Varying a minibinder against a DUF3450 domain-containing protein

The target was a DUF3450 domain-containing protein from Lentilactobacillus.

Target sequence: MDVKQVISDMISLGGLGGLATLIGTIWAIIHEHKKDERQDDEDRRKLDDWLIQKVKETSDDAMKNMQNKYQDLKADFDQLSKEKDQMQKQLGQQIALKEEENRSLRESNRRLKETNRALKQENNEYRSKYGMLNKGDL

Starting binder sequence: MSMEAYKELQELYKQIGEKAYRMKKLATKLGEQGHPSPEEEKEPDRLAKEIFELTQRVAKVYEEES

This is the structural model for those sequences.
């Protein structure tokens, strides 16, 4: 199995969740190459350079992806905050309007109750005055 | 999604990006020098472990908010 092909396949299939494992694997290979001095030839150095380049590219892609995800998340959060603020303002205005309507209705109800009391009292006075004399006289 | 979850995800993505940037710079330095110090040889492994752990925390936040 070719190491370059295996790593290339892992890069192609890897998401951000696989990056740490991929990077660790590549560095482990490079570290084993440094321990084995008897294989310090051109082919090994070419593989190590290729592996280092893949770490750089994968790390750059991860950095750019995380920056994009951070900006997207920030944009979503900012938009949600604006919508929440607008909703709170609209609800506050609706509450203020309902409180004013409630106050006006309570005032009207009080006036109607006072008017009803006055009319009941006036009717009782008429009944007392004209009920003794006769309902049809007036 | 809760406001605490949004803030945690923002911080996690920021930390992952910062560590990935450090990995890129370290790989560039080691590629140019060819002979890293013993501490510099261990830093890529440390960064990889930290990124893995942070990525798992991201997945956990999404799972808890589902």
């Amino acid at each position: 199995m070719d190491v370059k092909q295996v790593i290339s396949d892992m890069i192609s299939l890897g998401g951000l969740g696989g990056l740490a494992t991929l990077i660790g694997t590549i560095w482990a290979i490079i570290h084993e190459h440094k321990k084995d001095e008897r294989q310090d030839d051109e082919d090994r150095r070419k593989l190590d350079d290729w592996l280092i380049q893949k770490v750089k590219e994968t790390s750059d892609d991860a950095m750019k992806n995380m920056q994009n995800k951070y900006q997207d998340l920030k944009a979503d959060f900012d938009q949600l905050s604006k919508e929440k603020d607008q909703m709170q303002k609209q609800l506050g205005q609706q509450i203020a309007l309902k409180e004013e309507e409630n106050r006006s209705l309570r005032e009207s109800n009080r006036r109607l109750k006072e008017t009803n009391r006055a009319l009941k009292q006036e009717n009782n006075e008429y009944r007392s005055k004209y009920g003794m004399l006769n309902k049809g006289d007036l | 999604m809760s406001m605490e979850a949004y803030k945690e995800l923002q911080e996690l993505y920021k930390q992952i990006g910062e560590k990935a940037y450090r990995m890129k710079k370290l790989a560039t330095k080691l590629g140019e020098q060819g002979h890293p110090s013993p501490e510099e040889e261990k830093e890529p492994d440390r960064l990889a472990k930290e990124i893995f752990e942070l990525t798992q925390r991201v997945a956990k936040v999404y799972e808890e908010e589902s």

The structures and binding effects described here, however plausible, were computed rather than measured.

The first variant, p.Glu41Ile + p.Pro44Trp, changed the binder's second helix, where Glu41 formed a salt bridge with target Lys34 and Pro44 rested on target Trp27. The binder bearing both mutations was predicted to engage the target less tightly than the starting design, which remained the baseline. No reliable complex emerged. Losing the charge pair or crowding one tryptophan against another could have been responsible.

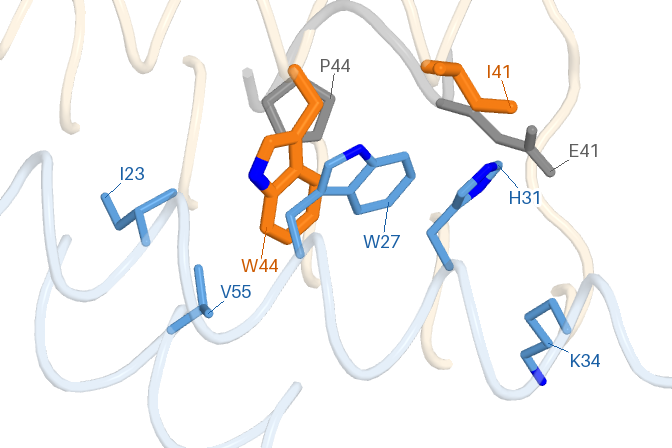
Binder p.Glu41Ile + p.Pro44Trp, with old side chains gray, new ones orange, and target residues, including Trp27 and Lys34, blue. The close-ups each come from a single predicted structure, whose polar contacts are dashed; a bond that most other predictions lack is treated as absent in the text.

In p.Gly31Ala + p.Ala48Leu, two small binder residues grew: first-helix Gly31, which grazed target Ile52, and second-helix Ala48, which sat against target Ile23. The pair was likely very detrimental to predicted binding and was dropped. The binder could not be placed with confidence, so no contacts showed whether leucine's shape or the added methyl at position 31 was at fault.

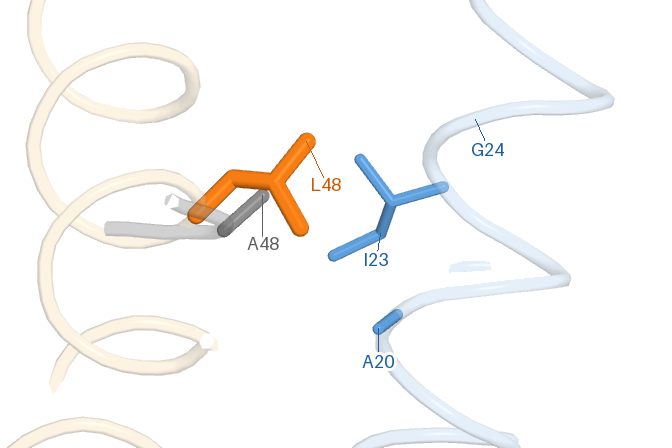
Binder p.Ala48Leu beside target Ala20, Ile23 and Gly24.

The variant p.Tyr21Arg + p.Thr28Trp altered the first helix, where Tyr21 lay against target Met63 and Thr28 brushed target Lys56. Taken as a pair, the mutations appeared to strongly disfavor modelled binding and were set aside. The binding arrangement was uncertain. A positive charge may have suited the greasy methionine poorly, though the bulky tryptophan could also have contributed.

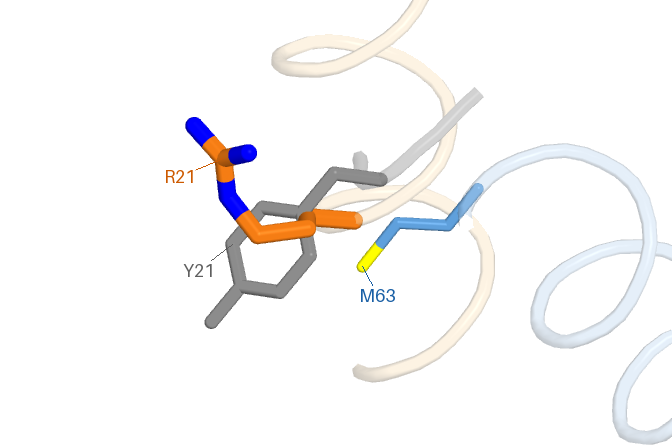
Binder p.Tyr21Arg beside target Met63.

Next came p.Tyr13Glu + p.Ile16Leu, also in the first helix. Binder Tyr13 spanned target Met66, Lys69, Tyr70 and Leu73, while binder Ile16 met the same methionine. In this model, the mutations appeared to leave the binder much worse at binding, and the baseline stood. There was no dependable structure, but replacing a broad aromatic ring with a carboxylate probably left that largely hydrophobic patch poorly covered. The leucine's effect could not be separated out.

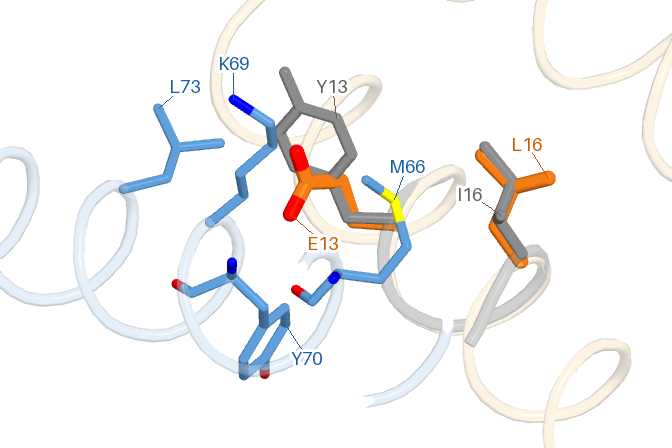
Binder p.Tyr13Glu + p.Ile16Leu, laid onto the earlier pose, with target Met66, Lys69, Tyr70 and Leu73.

With p.Met23Val + p.Glu41Asp, two binder side chains shortened. First-helix Met23 had reached target Ile23, Val55 and Ser59, and Glu41 had paired with target Lys34. This variant gained predicted affinity and became the baseline. Binder Val23 retained only target Ile23, while binder Asp41 hydrogen-bonded to target His31. Binder Leu30 also reached target Ile52, and the backbone of binder Gly34 bonded to target Lys34, although binder Ala20 and Pro36 lost contacts. The shorter side chains may have let this end of the binder settle more comfortably.

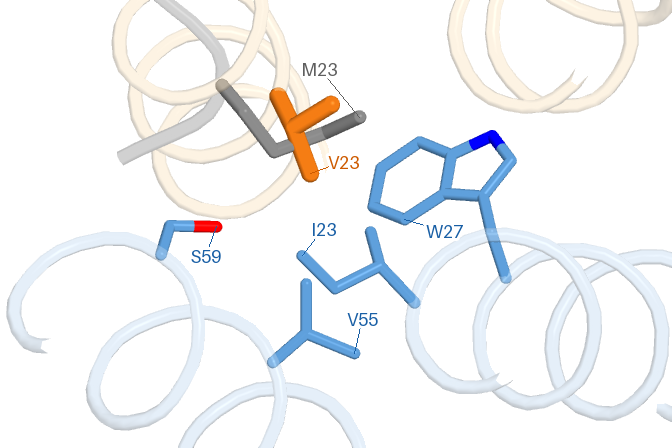
Binder p.Met23Val among target Ile23, Trp27, Val55 and Ser59.

The mutation p.Pro36Leu fell in the loop between the binder's helices, where the proline now had no steady target contact. The model reported improved binding, and the leucine was carried forward. It lay against target Trp27, and farther away binder Lys7 picked up target Phe77. Covering more of the tryptophan's ring with a hydrophobic side chain was the likely benefit.

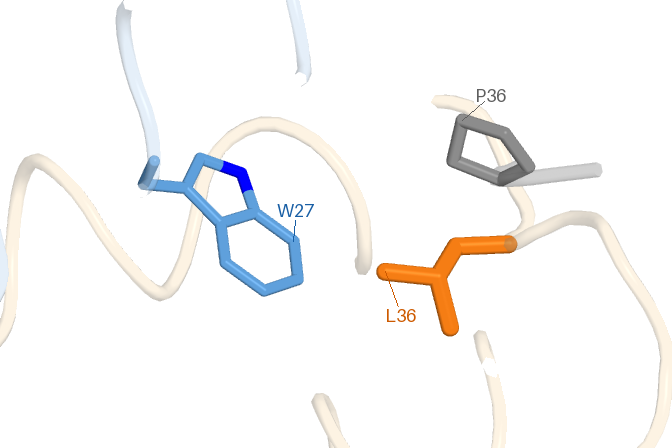
Binder p.Pro36Leu beside target Trp27, with the old binder laid onto the new pose.

The variant p.Lys7Tyr + p.Thr28Trp put aromatic rings on the first helix, where Lys7 touched target Phe77 and Thr28 skimmed target Lys56. The resulting binder was predicted to engage the target less tightly than the baseline and was discarded. Its Trp28 did lean on target Lys56, but Tyr7 found no steady partner, and binder Tyr6 lost target Asp76. Those losses may have outweighed the new packing, or the tryptophan itself may have been unfavorable.

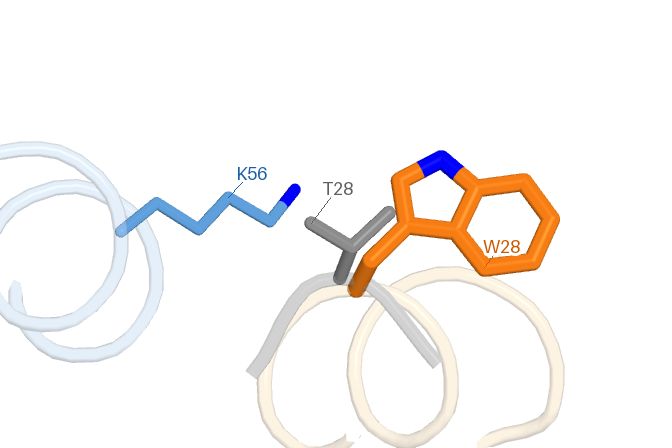
Binder p.Thr28Trp beside target Lys56.

In p.Val23Gln + p.Pro44Asn, amides replaced binder Val23, which touched target Ile23, and binder Pro44, which touched target Trp27. Relative to the baseline, the pair was computed to be highly detrimental to binding and was not kept. No trustworthy placement was found. Amides are costly to bury without hydrogen-bond partners, so either could have been a poor match for this nonpolar surface.

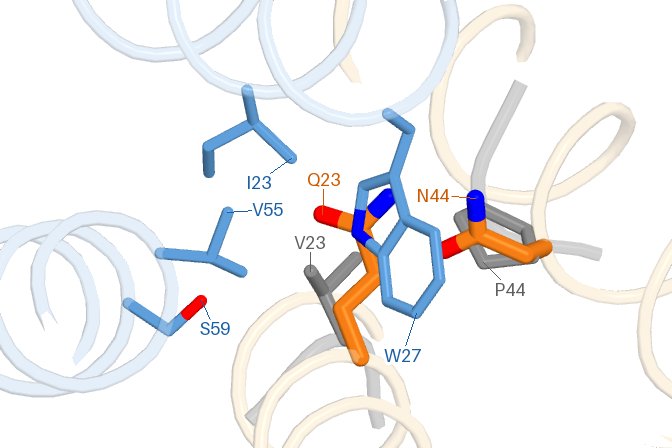
Binder p.Val23Gln + p.Pro44Asn with target Ile23, Trp27, Val55 and Ser59.

The pair p.Ile16Val + p.Ile51Glu changed an isoleucine on each binder helix. Ile16 contacted target Met66, and Ile51 covered target Leu19 and Ala20. Taken together, the mutations appeared binding-neutral in the prediction, leaving the baseline unchanged. The valine still reached the methionine, whereas the glutamate only grazed target Ala20 and Ile23. The packing at binder position 51 therefore seemed dispensable.

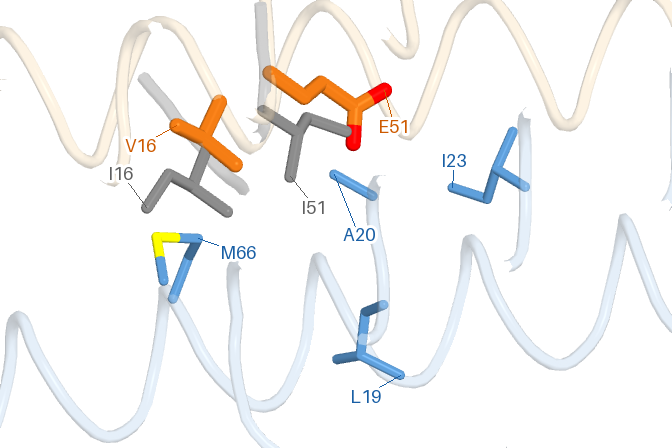
Binder p.Ile16Val + p.Ile51Glu with target Leu19, Ala20, Ile23 and Met66.

The variant p.Ala48Val + p.Ile51Val enlarged binder Ala48, then against target Ala20 and Ile23, and trimmed binder Ile51, against target Leu19 and Ala20. In this model, the binder appeared no better or worse at binding, and neither mutation was adopted. Its Val48 added target Gly24, while Val51 let go of target Leu19, and the hydrogen bond to target His31 disappeared. Small gains and losses may have cancelled.

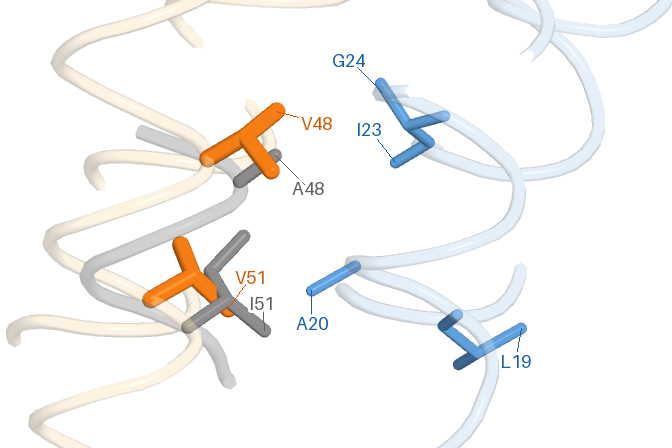
Binder p.Ala48Val + p.Ile51Val with target Leu19, Ala20, Ile23 and Gly24.

Two binder tyrosines changed in p.Tyr13Gly + p.Tyr21Phe. The first lay across target Met66, Lys69, Tyr70 and Leu73, and the second met target Met63. This variant lost a great deal of predicted affinity and was rejected. Its position on the target was unresolved. Glycine was the likelier cause, since it removes the entire side chain and tends to destabilize helices, while phenylalanine keeps the ring.

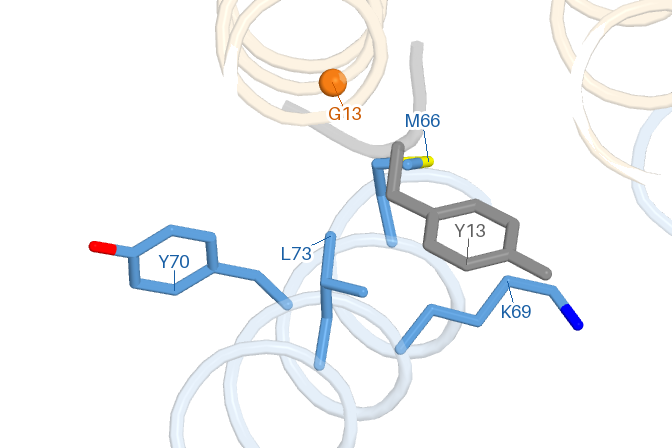
Binder p.Tyr13Gly facing target Met66, Lys69, Tyr70 and Leu73.

The mutations p.Met3Glu + p.Thr55Ser affected Met3, near the binder's amino terminus and touching target Phe77, and second-helix Thr55, touching target Leu16. The model's output was unaltered binding, so the baseline stayed. Both replacements kept their partners. Glutamate's methylene groups perhaps supplied enough of the packing that methionine had offered.

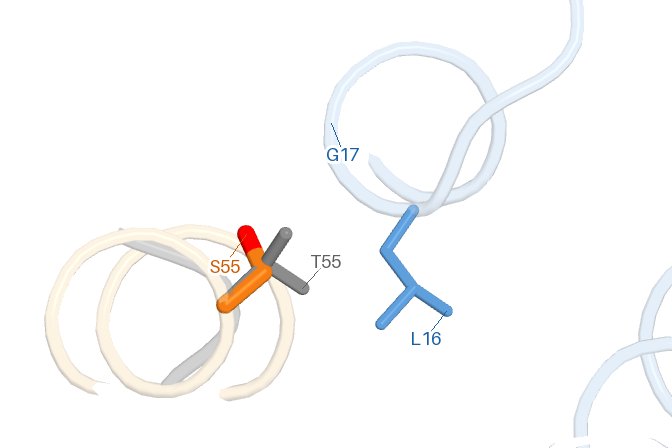
Binder p.Thr55Ser beside target Leu16 and Gly17.

With p.Leu36Arg, a charged side chain replaced the loop leucine that rested on target Trp27. The binder bearing it was expected to engage the target far less tightly than the baseline, and leucine was retained. The arginine still reached the tryptophan but brought its positive charge close to target Lys34. Binder Val23 lost target Ile23, and the hydrogen bond to target His31 broke. Repulsion between like charges plausibly unsettled the region.

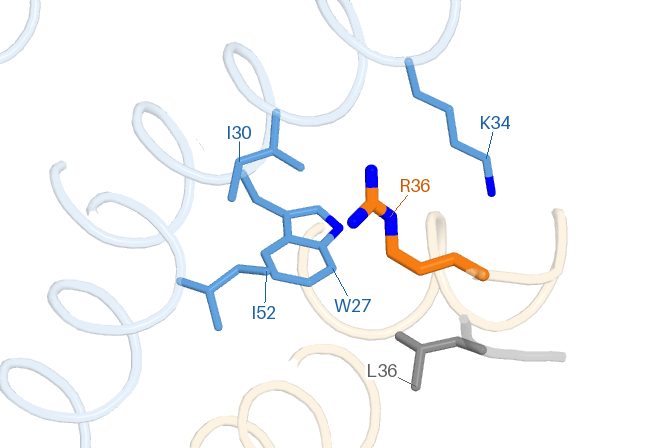
Binder p.Leu36Arg with target Trp27, Ile30, Lys34 and Ile52, the old binder laid onto the new pose.

The variant p.Gln10Met + p.Ala27Ile made the first helix more hydrophobic. Binder Gln10 had touched target Tyr70 and Leu73, and binder Ala27 had touched target Val55 and Lys56. The pair was likely beneficial for predicted binding and joined the baseline. Both positions kept their partners, with Met10 adding target Lys74 and Phe77, and Ile27 adding target Trp27 and Ile52. Burying more nonpolar surface at either site could explain the gain.

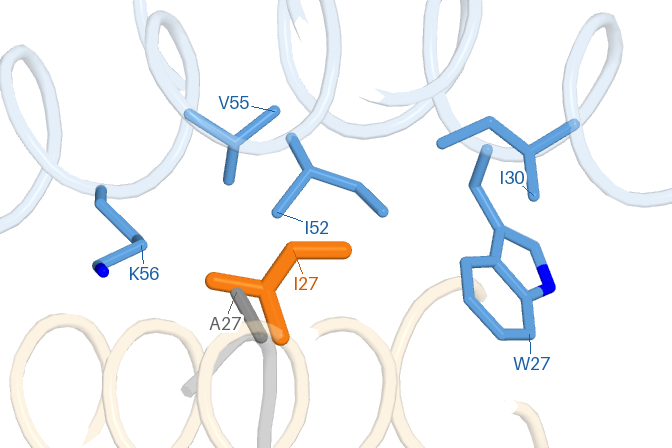
Binder p.Ala27Ile among target Trp27, Ile30, Ile52, Val55 and Lys56.

In p.Ala20Thr + p.Gly31Glu, both original first-helix residues made only glancing contact: Ala20 with target Leu19, Ser59, Ala62 and Met63, and Gly31 with target Ile52. Taken together, the mutations appeared to favor modelled binding and were kept. Binder Thr20 settled against target Ser59 and Met63. Binder Glu31 lay along target Ile52, hydrogen-bonded to target Gln53 and formed a salt bridge with target Lys56. Both probably filled underused space, though their shares were not separated.

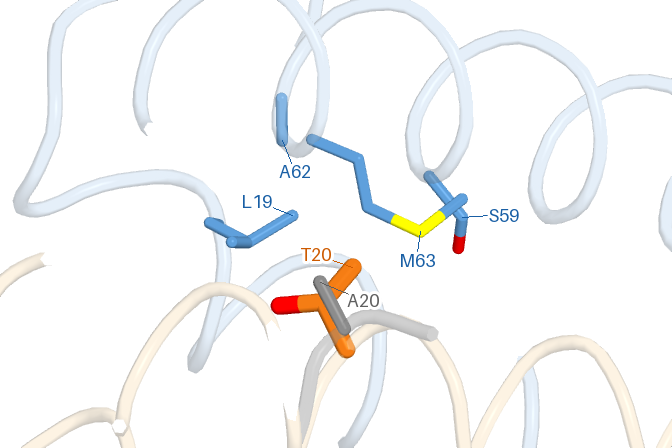
Binder p.Ala20Thr among target Leu19, Ser59, Ala62 and Met63.

The pair p.Tyr21Leu + p.Ala48Glu replaced the binder's ring on target Met63 and its methyl on target Ile23. In this model, it appeared to leave binding no better or worse, and the baseline held. The leucine maintained the methionine contact, while the glutamate met target Ala20 and Gly24 instead of the isoleucine. Apparently binder position 21 did not require a ring, and position 48 could accommodate a longer, flexible side chain.

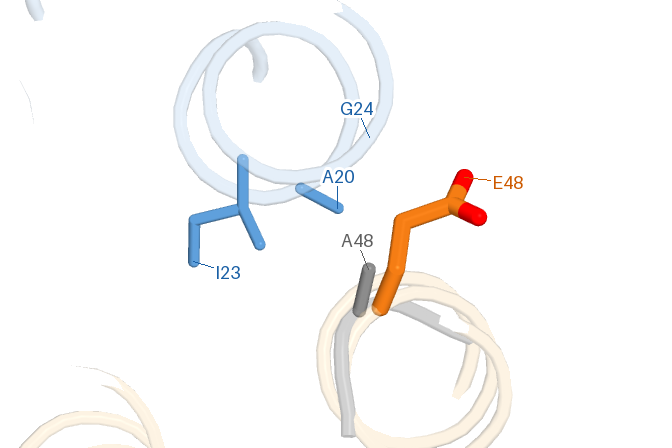
Binder p.Ala48Glu beside target Ala20, Ile23 and Gly24.

The variant p.Tyr21Gln + p.Ile27Ala changed binder Tyr21, on target Met63, and shrank binder Ile27, which touched target Trp27, Ile52, Val55 and Lys56. It roughly kept its predicted affinity but was not adopted. The glutamine held the methionine, and the alanine retained only target Val55. Binder Lys24 reached target Lys56 and Met63, and binder Leu30 reached target Ile52, so neighbors may have compensated for the missing bulk.

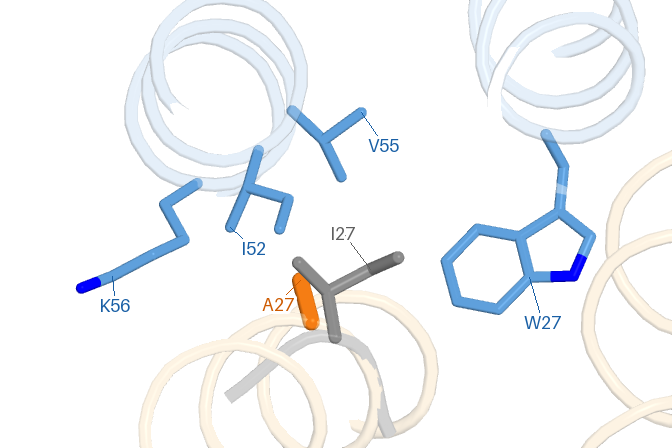
Binder p.Ile27Ala among target Trp27, Ile52, Val55 and Lys56.

The mutation p.Asp45Gly removed a second-helix side chain that only brushed target Trp27. Taken on its own, it appeared binding-neutral in the prediction, and the aspartate stayed. Glycine made similarly faint contact, suggesting that this position contributed little.

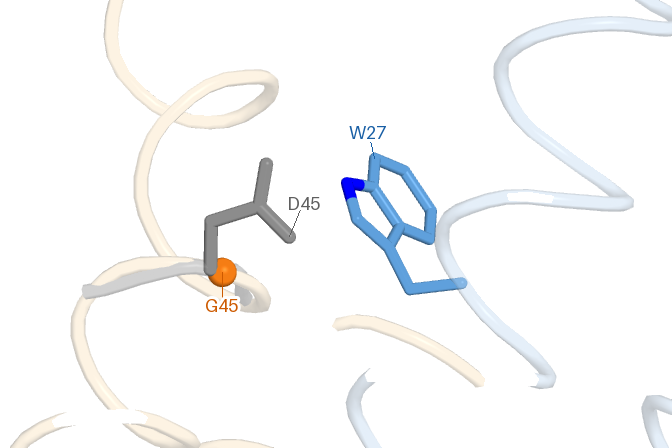
Binder p.Asp45Gly beside target Trp27.

In p.Thr20Val + p.Asp41Ser, binder Thr20 had contacted target Ser59 and Met63, while binder Asp41 had a hydrogen bond to target His31 and, by now, a salt bridge to target Lys34. The variant was predicted to engage the target about as tightly as the baseline, which was retained. Valine preserved threonine's contacts, suggesting that shape mattered more than the hydroxyl. Serine gave up both of aspartate's interactions, perhaps offset by a backbone hydrogen bond with target Trp27.

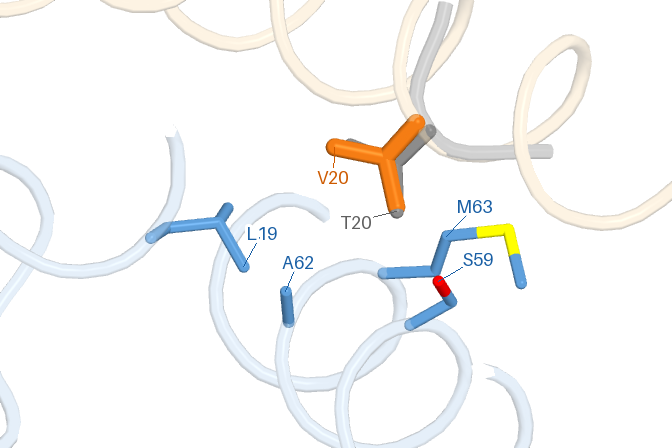
Binder p.Thr20Val among target Leu19, Ser59, Ala62 and Met63.

The best design overall carried p.Gln10Met + p.Ala20Thr + p.Met23Val + p.Ala27Ile + p.Gly31Glu + p.Pro36Leu + p.Glu41Asp. Its predicted binding was far better than the starting design's, and its interface was modelled with confidence.

Final binder sequence: MSMEAYKELMELYKQIGEKTYRVKKLITKLEEQGHLSPEEDKEPDRLAKEIFELTQRVAKVYEEES

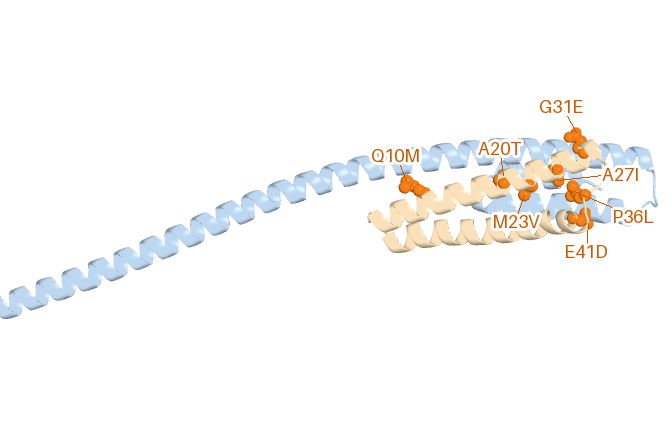
The whole final complex, with the target pale blue, the binder pale orange and side chains that differ from the start as orange spheres.

The predictions favored a long, mostly hydrophobic binder face. At one end, binder Tyr6, Met10, Tyr13 and Ile16 covered the target stretch containing Met66, Tyr70, Leu73 and Phe77. A large aromatic residue at position 13 looked especially worth keeping, although it was only ever changed alongside another residue. In the middle, the favored binder had threonine or valine at 20, valine at 23 against target Ile23, and an uncharged side chain at 21 against target Met63. Around target Trp27, it used Leu36, Pro44 and Ile27, with the clearest evidence for the leucine and the isoleucine apparently replaceable.

Complementary charges bordered this face: binder Lys24 with target Asp60, binder Glu31 with target Lys56, and binder Asp41 with target Lys34, though serine was tolerated at 41. Binder positions 3, 45, 51 and 55 also accepted the changes tried, and 48 accepted valine or glutamate. The predictions argued most directly against arginine at binder position 36, near target Lys34. They also disfavored paired changes that removed Tyr13, replaced Pro44, or introduced arginine at 21, glutamine at 23, tryptophan at 28, or leucine at 48 together with alanine at 31.